Client: The target is a Corynebacterium protein containing a bacterial transcription activator effector binding domain.

Its sequence: MNQITLPAHSTLVAHDTVGPDALREFFDHYYPLLHEFTESVGVLPQAARAYYFSPPGEAFDIAAGFVIADEDLDLIAPLIDDIGDGHVSLKRFEEIEAVVKRVTCAYSDLGAQWDEFAAATEADGHAVDRLLIEEYVTMGDDQDAPVTNLFIPLTRPQ

The starting minibinder: ERSFSSKETEEYKRRFIESFRRLLEKVAEKDPEKAEYFAKKLEENLGDVGRELYVAYMRLRQEYVQ

Predicted complex (target, then binder):
């Protein structure tokens, strides 16, 4: 298991509870909206992530969007209400220790990758019962599938 | 229940594609092979702009702009 420290950070997110069949449409709606907003305020995000706050099952309690550097927060925070649909916020995440798994697959196959990663993490003696983090990476090699980093917290966030 | 506006979504996607093309013109001045690679990937995905293209945009902008 590869263990890392994920630093404290803030993410500009859309946050909602969506069914499994609506995840693609959720990203299709909000990633363009959030990207346009960061462009309009002159901010370059640091990463693209999704945060799942509930166990997998009936629906996903998901926040998804773009990590914002601390020095850019003052440009973003006053304008959040201008984006205007009630689901967008700037969320603060505390530093955690986590295990990471880098996977290459279609986004529709991430569920199976999570099942394997969670099972391996539990077999290694760690609870998997809360916040799960996806970080999207570019298609930087000669594969046709995207690369995603999966994070399972080992420390309990405050 | 929540509904998503497809017209607004398509407009923001169109703007992103145009911005990406302009970015790739700047990338091509410094790294034409990388610009060609991402131009091909963008054109292959015009109907289905996925999360990885937003990440590619951010990293290319960081590396080649200013």
């Amino acid at each position: 298991m590869n263990q890392i420290t994920l630093p404290a950070h803030s993410t500009l997110v859309a946050h909602d509870t969506v069914g499994p069949d609506a995840l693609r449409e959720f990203f299709d709606h909000y990633y363009p909206l959030l990207h346009e907003f960061t462009e309009s305020v002159g901010v370059l995000p640091q990463a693209a992530r999704a945060y799942y706050f509930s166990p997998p099952g009936e629906a996903f309690d998901i926040a998804a969007g773009f990590v914002i550097a601390d020095e850019d927060l003052d440009l973003i925070a006053p304008l959040i209400d201008d984006i205007g649909d009630g689901h967008v916020s700037l969320k603060r995440f505390e530093e955690i220790e986590a295990v990471v798994k880098r996977v290459t697959c279609a986004y529709s196959d991430l569920g199976a990758q999570w099942d394997e990663f969670a099972a391996a993490t539990e077999a290694d003696g760690h609870a998997v019962d809360r916040l799960l983090i996806e970080e999207y990476v570019t298609m930087g090699d000669d594969q046709d599938a995207p690369v995603t980093n999966l994070f399972i917290p080992l420390t309990r966030p405050q | 229940e929540r509904s998503f506006s497809s017209k607004e979504t398509e407009e923001y996607k169109r703007r992103f594609i145009e911005s990406f093309r302009r970015l790739l013109e700047k990338v091509a001045e410094k790294d034409p092979e990388k610009a060609e690679y991402f131009a091909k990937k963008l054109e292959e995905n015009l109907g289905d702009v996925g999360r990885e293209l937003y990440v590619a945009y951010m990293r290319l902008r960081q590396e080649y702009v200013q």

Consultant: All structures and binding effects here are computed, not measured, and may be mistaken.

Client: What does R2N/R51K/A56V/M58Q do to the binder?

Consultant: It is predicted to bind far more weakly, so the start remains the reference. Originally, binder Arg2 pairs with target Asp16 and Asp85, Arg51 lies among target Phe27, Tyr31, Tyr107 and Tyr136, and Met58 meets target Pro45; Ala56 has no steady partner. The variant cannot be placed reliably, and no single replacement can be blamed.

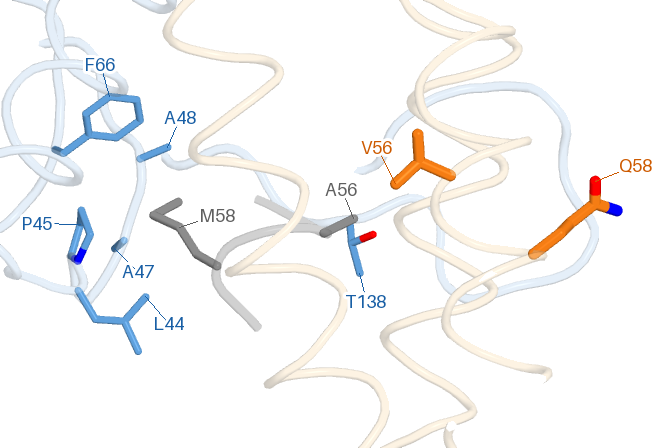
M58Q and A56V, overlaid on the earlier pose near target Pro45, Phe66 and Thr138, with old side chains gray, new ones orange and target residues blue. Each close-up shows one of several predicted models, with close polar atoms joined by dashes; the description keeps to bonds found in a majority of the models.

Client: And R61Y?

Consultant: This variant is predicted to bind much more tightly and becomes the reference. Binder Tyr61 keeps arginine's contact with target Leu44 but gives up the salt bridge to target Glu39, which now hydrogen-bonds to binder Ser19. An aromatic ring probably suits the nonpolar leucine better.

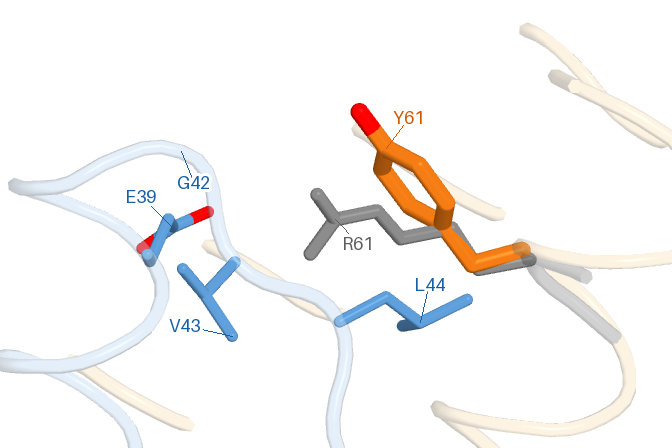
R61Y beside target Glu39 and Leu44.

Client: With Tyr61 in place, what about Q62K?

Consultant: It comes out far behind in the prediction. Binder Gln62 grazes target Leu44, whereas lysine finds no lasting partner and the binder shifts. Losing so faint a contact hardly explains the drop.

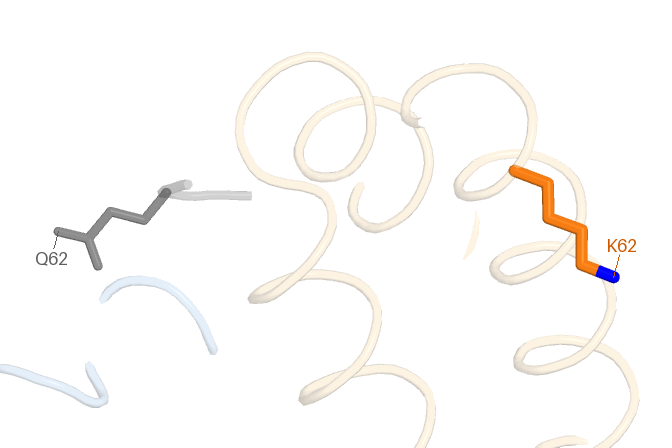
Q62K, with the old binder overlaid on the new pose and no target residue near enough to draw.

Client: How does R15K/Y37S/K41T/M58V fare?

Consultant: The predicted effect is negative. Binder Lys15 still pairs with target Glu36, Thr41 still meets target Met139, and Ser37 loses only a marginal contact. Binder Met58 rests against target Leu44, Pro45, Ala47 and Phe66, while valine just skims the first two. It may be too short, though its effect is not isolated.

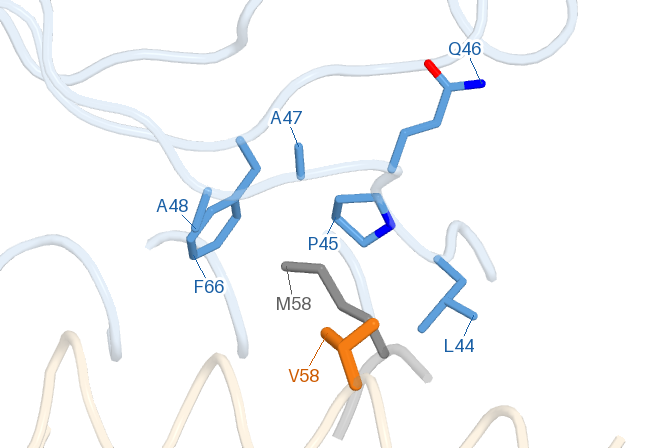
M58V near target Leu44, Pro45, Ala47 and Phe66.

Client: What about R2Y/F4H/K41Y/R51M?

Consultant: It is predicted to weaken binding greatly. Binder position 2 trades hydrogen bonds to target Tyr30 and His87 for packing where Phe4 formerly sat, and His4 makes no stable contact. Binder Tyr41 still meets target Met139. Binder Met51 keeps arginine's aromatic neighbours but loses the hydrogen bond to target Tyr136. Any of these changes could contribute.

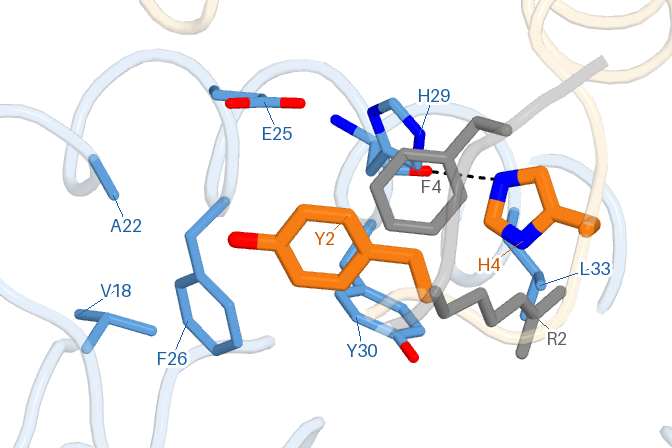
R2Y and F4H near target Phe26, His29 and Tyr30, with the old binder overlaid on the new pose.

Client: And E1Q/E8D/V55S/Q62N?

Consultant: The predicted effect is strongly negative. Binder positions 1, 8 and 62 have at most glancing contacts before and after. Binder Val55 sits against target Tyr136 and Val137; serine hydrogen-bonds to the former's backbone but loses the latter. The new bond may not repay the lost nonpolar surface.

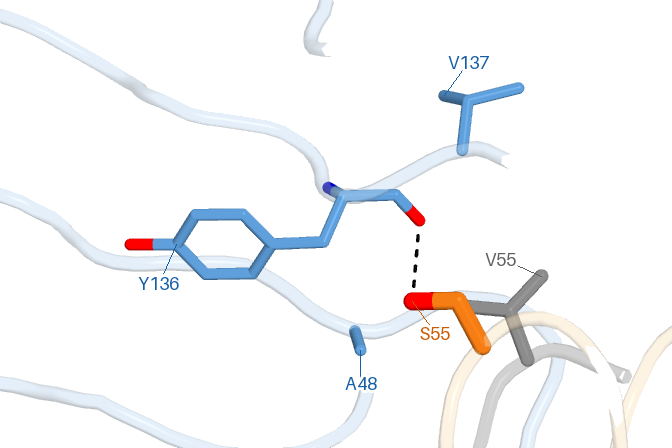
V55S beside target Tyr136 and Val137.

Client: What happens with F38K?

Consultant: It is predicted to bind much more weakly. Binder Phe38 leans on target Met139, and with lysine no dependable complex emerges. The ring may provide both nonpolar contact and support for the binder's fold, jobs a charged side chain does poorly.

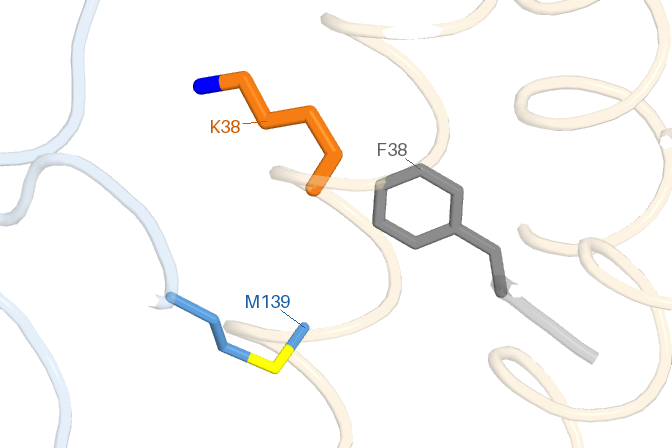
F38K, overlaid on the earlier pose beside target Met139.

Client: How about E8Q/Y54L/M58Q/R59S?

Consultant: This falls far behind in the prediction. Binder position 8 stays peripheral, Leu54 loses target Pro32, and Ser59 drops a hydrogen bond to the backbone of target Gln46. Of methionine's partners, binder Gln58 retains only target Pro45. A polar amide may suit that nonpolar patch badly, but these effects cannot be separated.

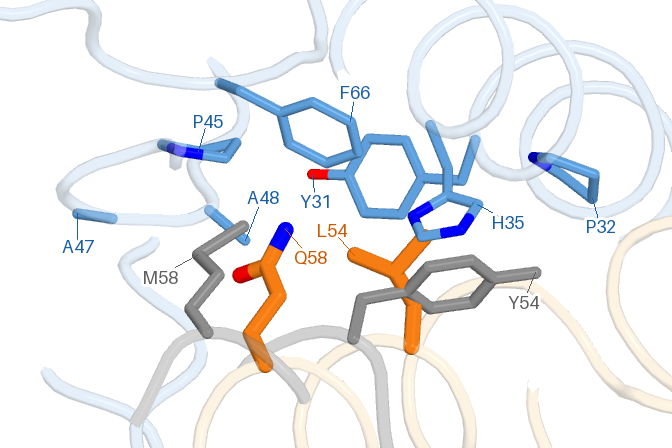
Y54L and M58Q near target Tyr31, Pro32, Pro45 and Phe66.

Client: And F4V?

Consultant: Predicted binding is about unchanged, so the reference stays. Binder Phe4 spans target Glu25, Phe26, His29 and Tyr30, while valine reaches only His29. The ring's broad coverage appears dispensable.

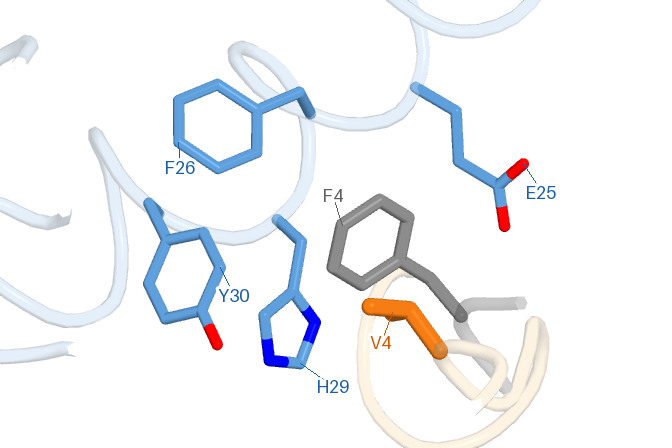
F4V beside target Glu25, Phe26, His29 and Tyr30.

Client: What does E8H do?

Consultant: It is predicted to weaken binding. Binder Glu8 brushes target His29, and histidine has no regular partner. Packing also disappears between binder Thr9 and target His29, and between binder Tyr54 and target Phe66, so the cost may be indirect.

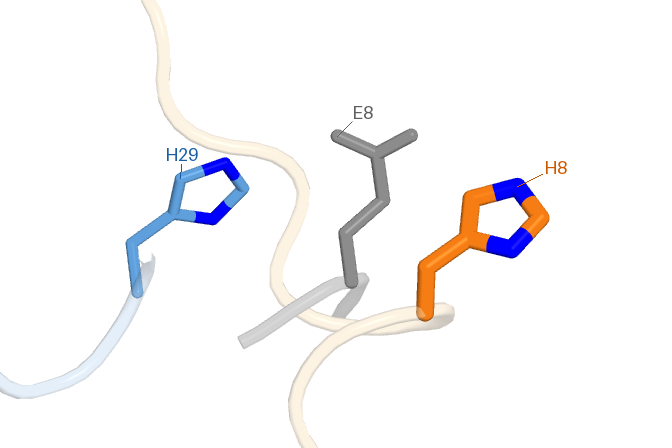
E8H near target His29.

Client: And R59E?

Consultant: It comes out roughly level in the prediction and is not kept. Binder Arg59's hydrogen bond to the backbone of target Gln46 gives way to a light touch on target Thr138. Neither that bond nor the positive charge seems essential.

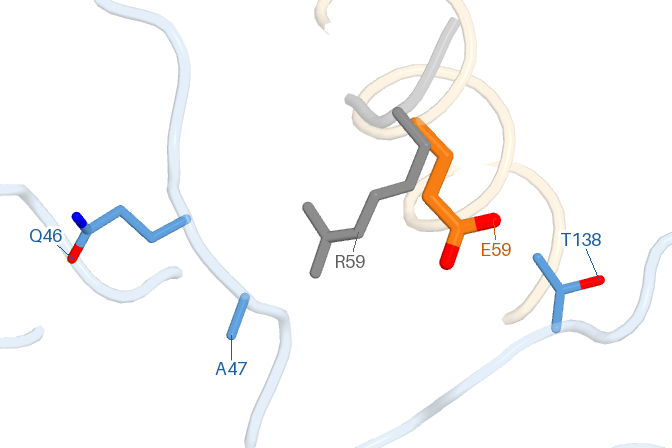
R59E near target Gln46 and Thr138.

Client: What about F16N/S19R/L53M/M58V?

Consultant: This variant is predicted to bind far more weakly. In the reference, binder Phe16, Ser19 and Leu53 meet target His35, Glu39 and Met139 respectively, and Met58 covers the patch around target Pro45. The variant's placement is too uncertain to read contacts, although lost nonpolar bulk is a plausible cause.

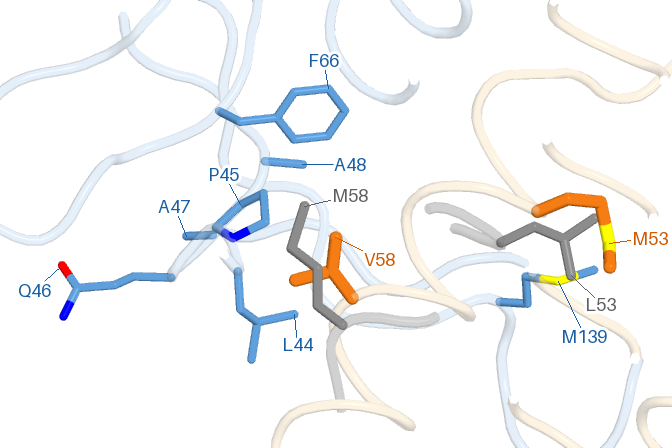
M58V and L53M, overlaid on the earlier pose near target Pro45, Phe66 and Met139.

Client: How does Y54I do?

Consultant: The predicted effect is about neutral, and the reference stands. Binder Ile54 keeps target Tyr31, His35 and Phe66 while losing Pro32, suggesting that a large nonpolar side chain can serve without a ring.

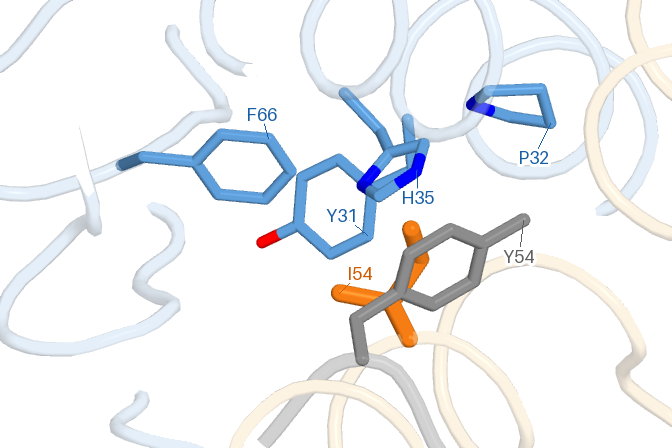
Y54I among target Tyr31, Pro32, His35 and Phe66.

Client: And T9S/Y12E/Y54F/V55I?

Consultant: It is predicted to weaken binding sharply. In the reference, binder Thr9 hydrogen-bonds to target His29, Tyr12 and Tyr54 share target Pro32, and Val55 meets target Tyr136. The variant yields no trustworthy arrangement. Binder Glu12 would bring charge near nonpolar target Pro32 and Leu33, one possible cause among several.

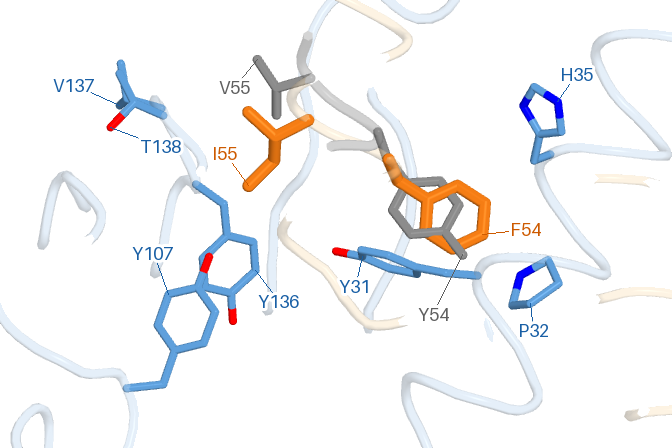
Y54F and V55I, overlaid on the earlier pose near target Tyr31, His35 and Tyr136.

Client: What about F16D?

Consultant: The predicted effect is heavily negative. Binder Phe16 lies against target His35, and with aspartate the binder has no convincing position. A short, charged group probably cannot replace the ring's packing, consistent with the earlier variant containing F16N.

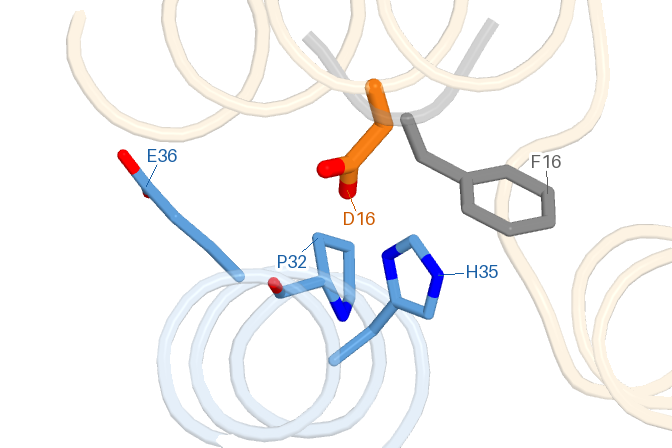
F16D, overlaid on the earlier pose near target Pro32, His35 and Glu36.

Client: And D48H/E52L/M58L/Q62K?

Consultant: It comes out ahead in the prediction and becomes the reference. Binder His48 meets target Arg24 and removes a negative charge near target Asp28, plausibly easing repulsion. Binder Leu52 loses glutamate's hydrogen bonds but still contacts target Tyr107, Met139 and Pro146, a largely nonpolar group. Binder Leu58 keeps target Leu44, Pro45 and Ala47 while losing Phe66.

Binder Lys62 now lies along target Leu44 and hydrogen-bonds to the backbone of target Gln46. Since Q62K alone is strongly unfavorable, either its effect depends on context or the other replacements outweigh it. None earns individual credit.

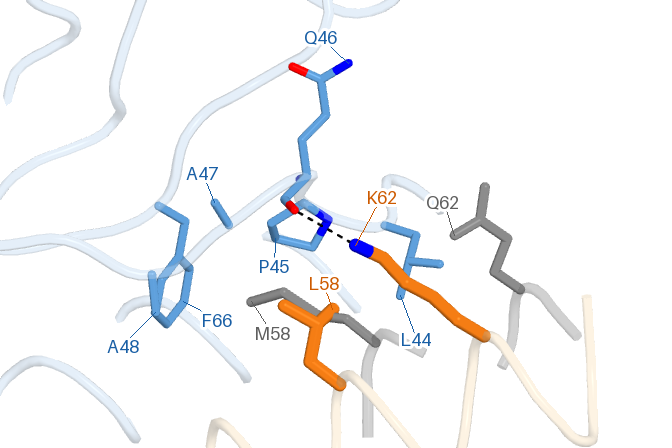
M58L and Q62K near target Leu44, Pro45, Gln46 and Ala47.

Client: Which design is best overall?

Consultant: The one carrying D48H/E52L/M58L/R61Y/Q62K, which is predicted to bind much more tightly than the start, with a confidently modelled interface.

Its sequence: ERSFSSKETEEYKRRFIESFRRLLEKVAEKDPEKAEYFAKKLEENLGHVGRLLYVAYLRLYKEYVQ

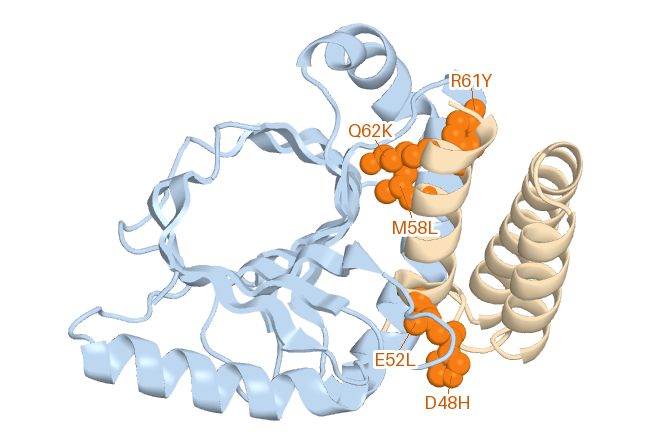
The final complex, with the target pale blue, the binder pale orange and side chains differing from the start as orange spheres.

Client: What does this target want from a binder?

Consultant: The predictions favor nonpolar packing. Single replacements give the clearest support to binder Tyr61 against target Leu44, Phe16 against target His35, and Phe38 against target Met139. Combined replacements suggest, less firmly, methionine or leucine at binder position 58, Val55 and Arg51 beside target Tyr136, and the set of His48, Leu52, Leu58 and Lys62 together.

The binder tolerates valine at 4, isoleucine at 54 or glutamate at 59. The predictions argue against swapping its rings at 16 and 38 for charged residues, against E8H or Q62K alone, and tentatively against small or polar side chains at 58 and serine at 55.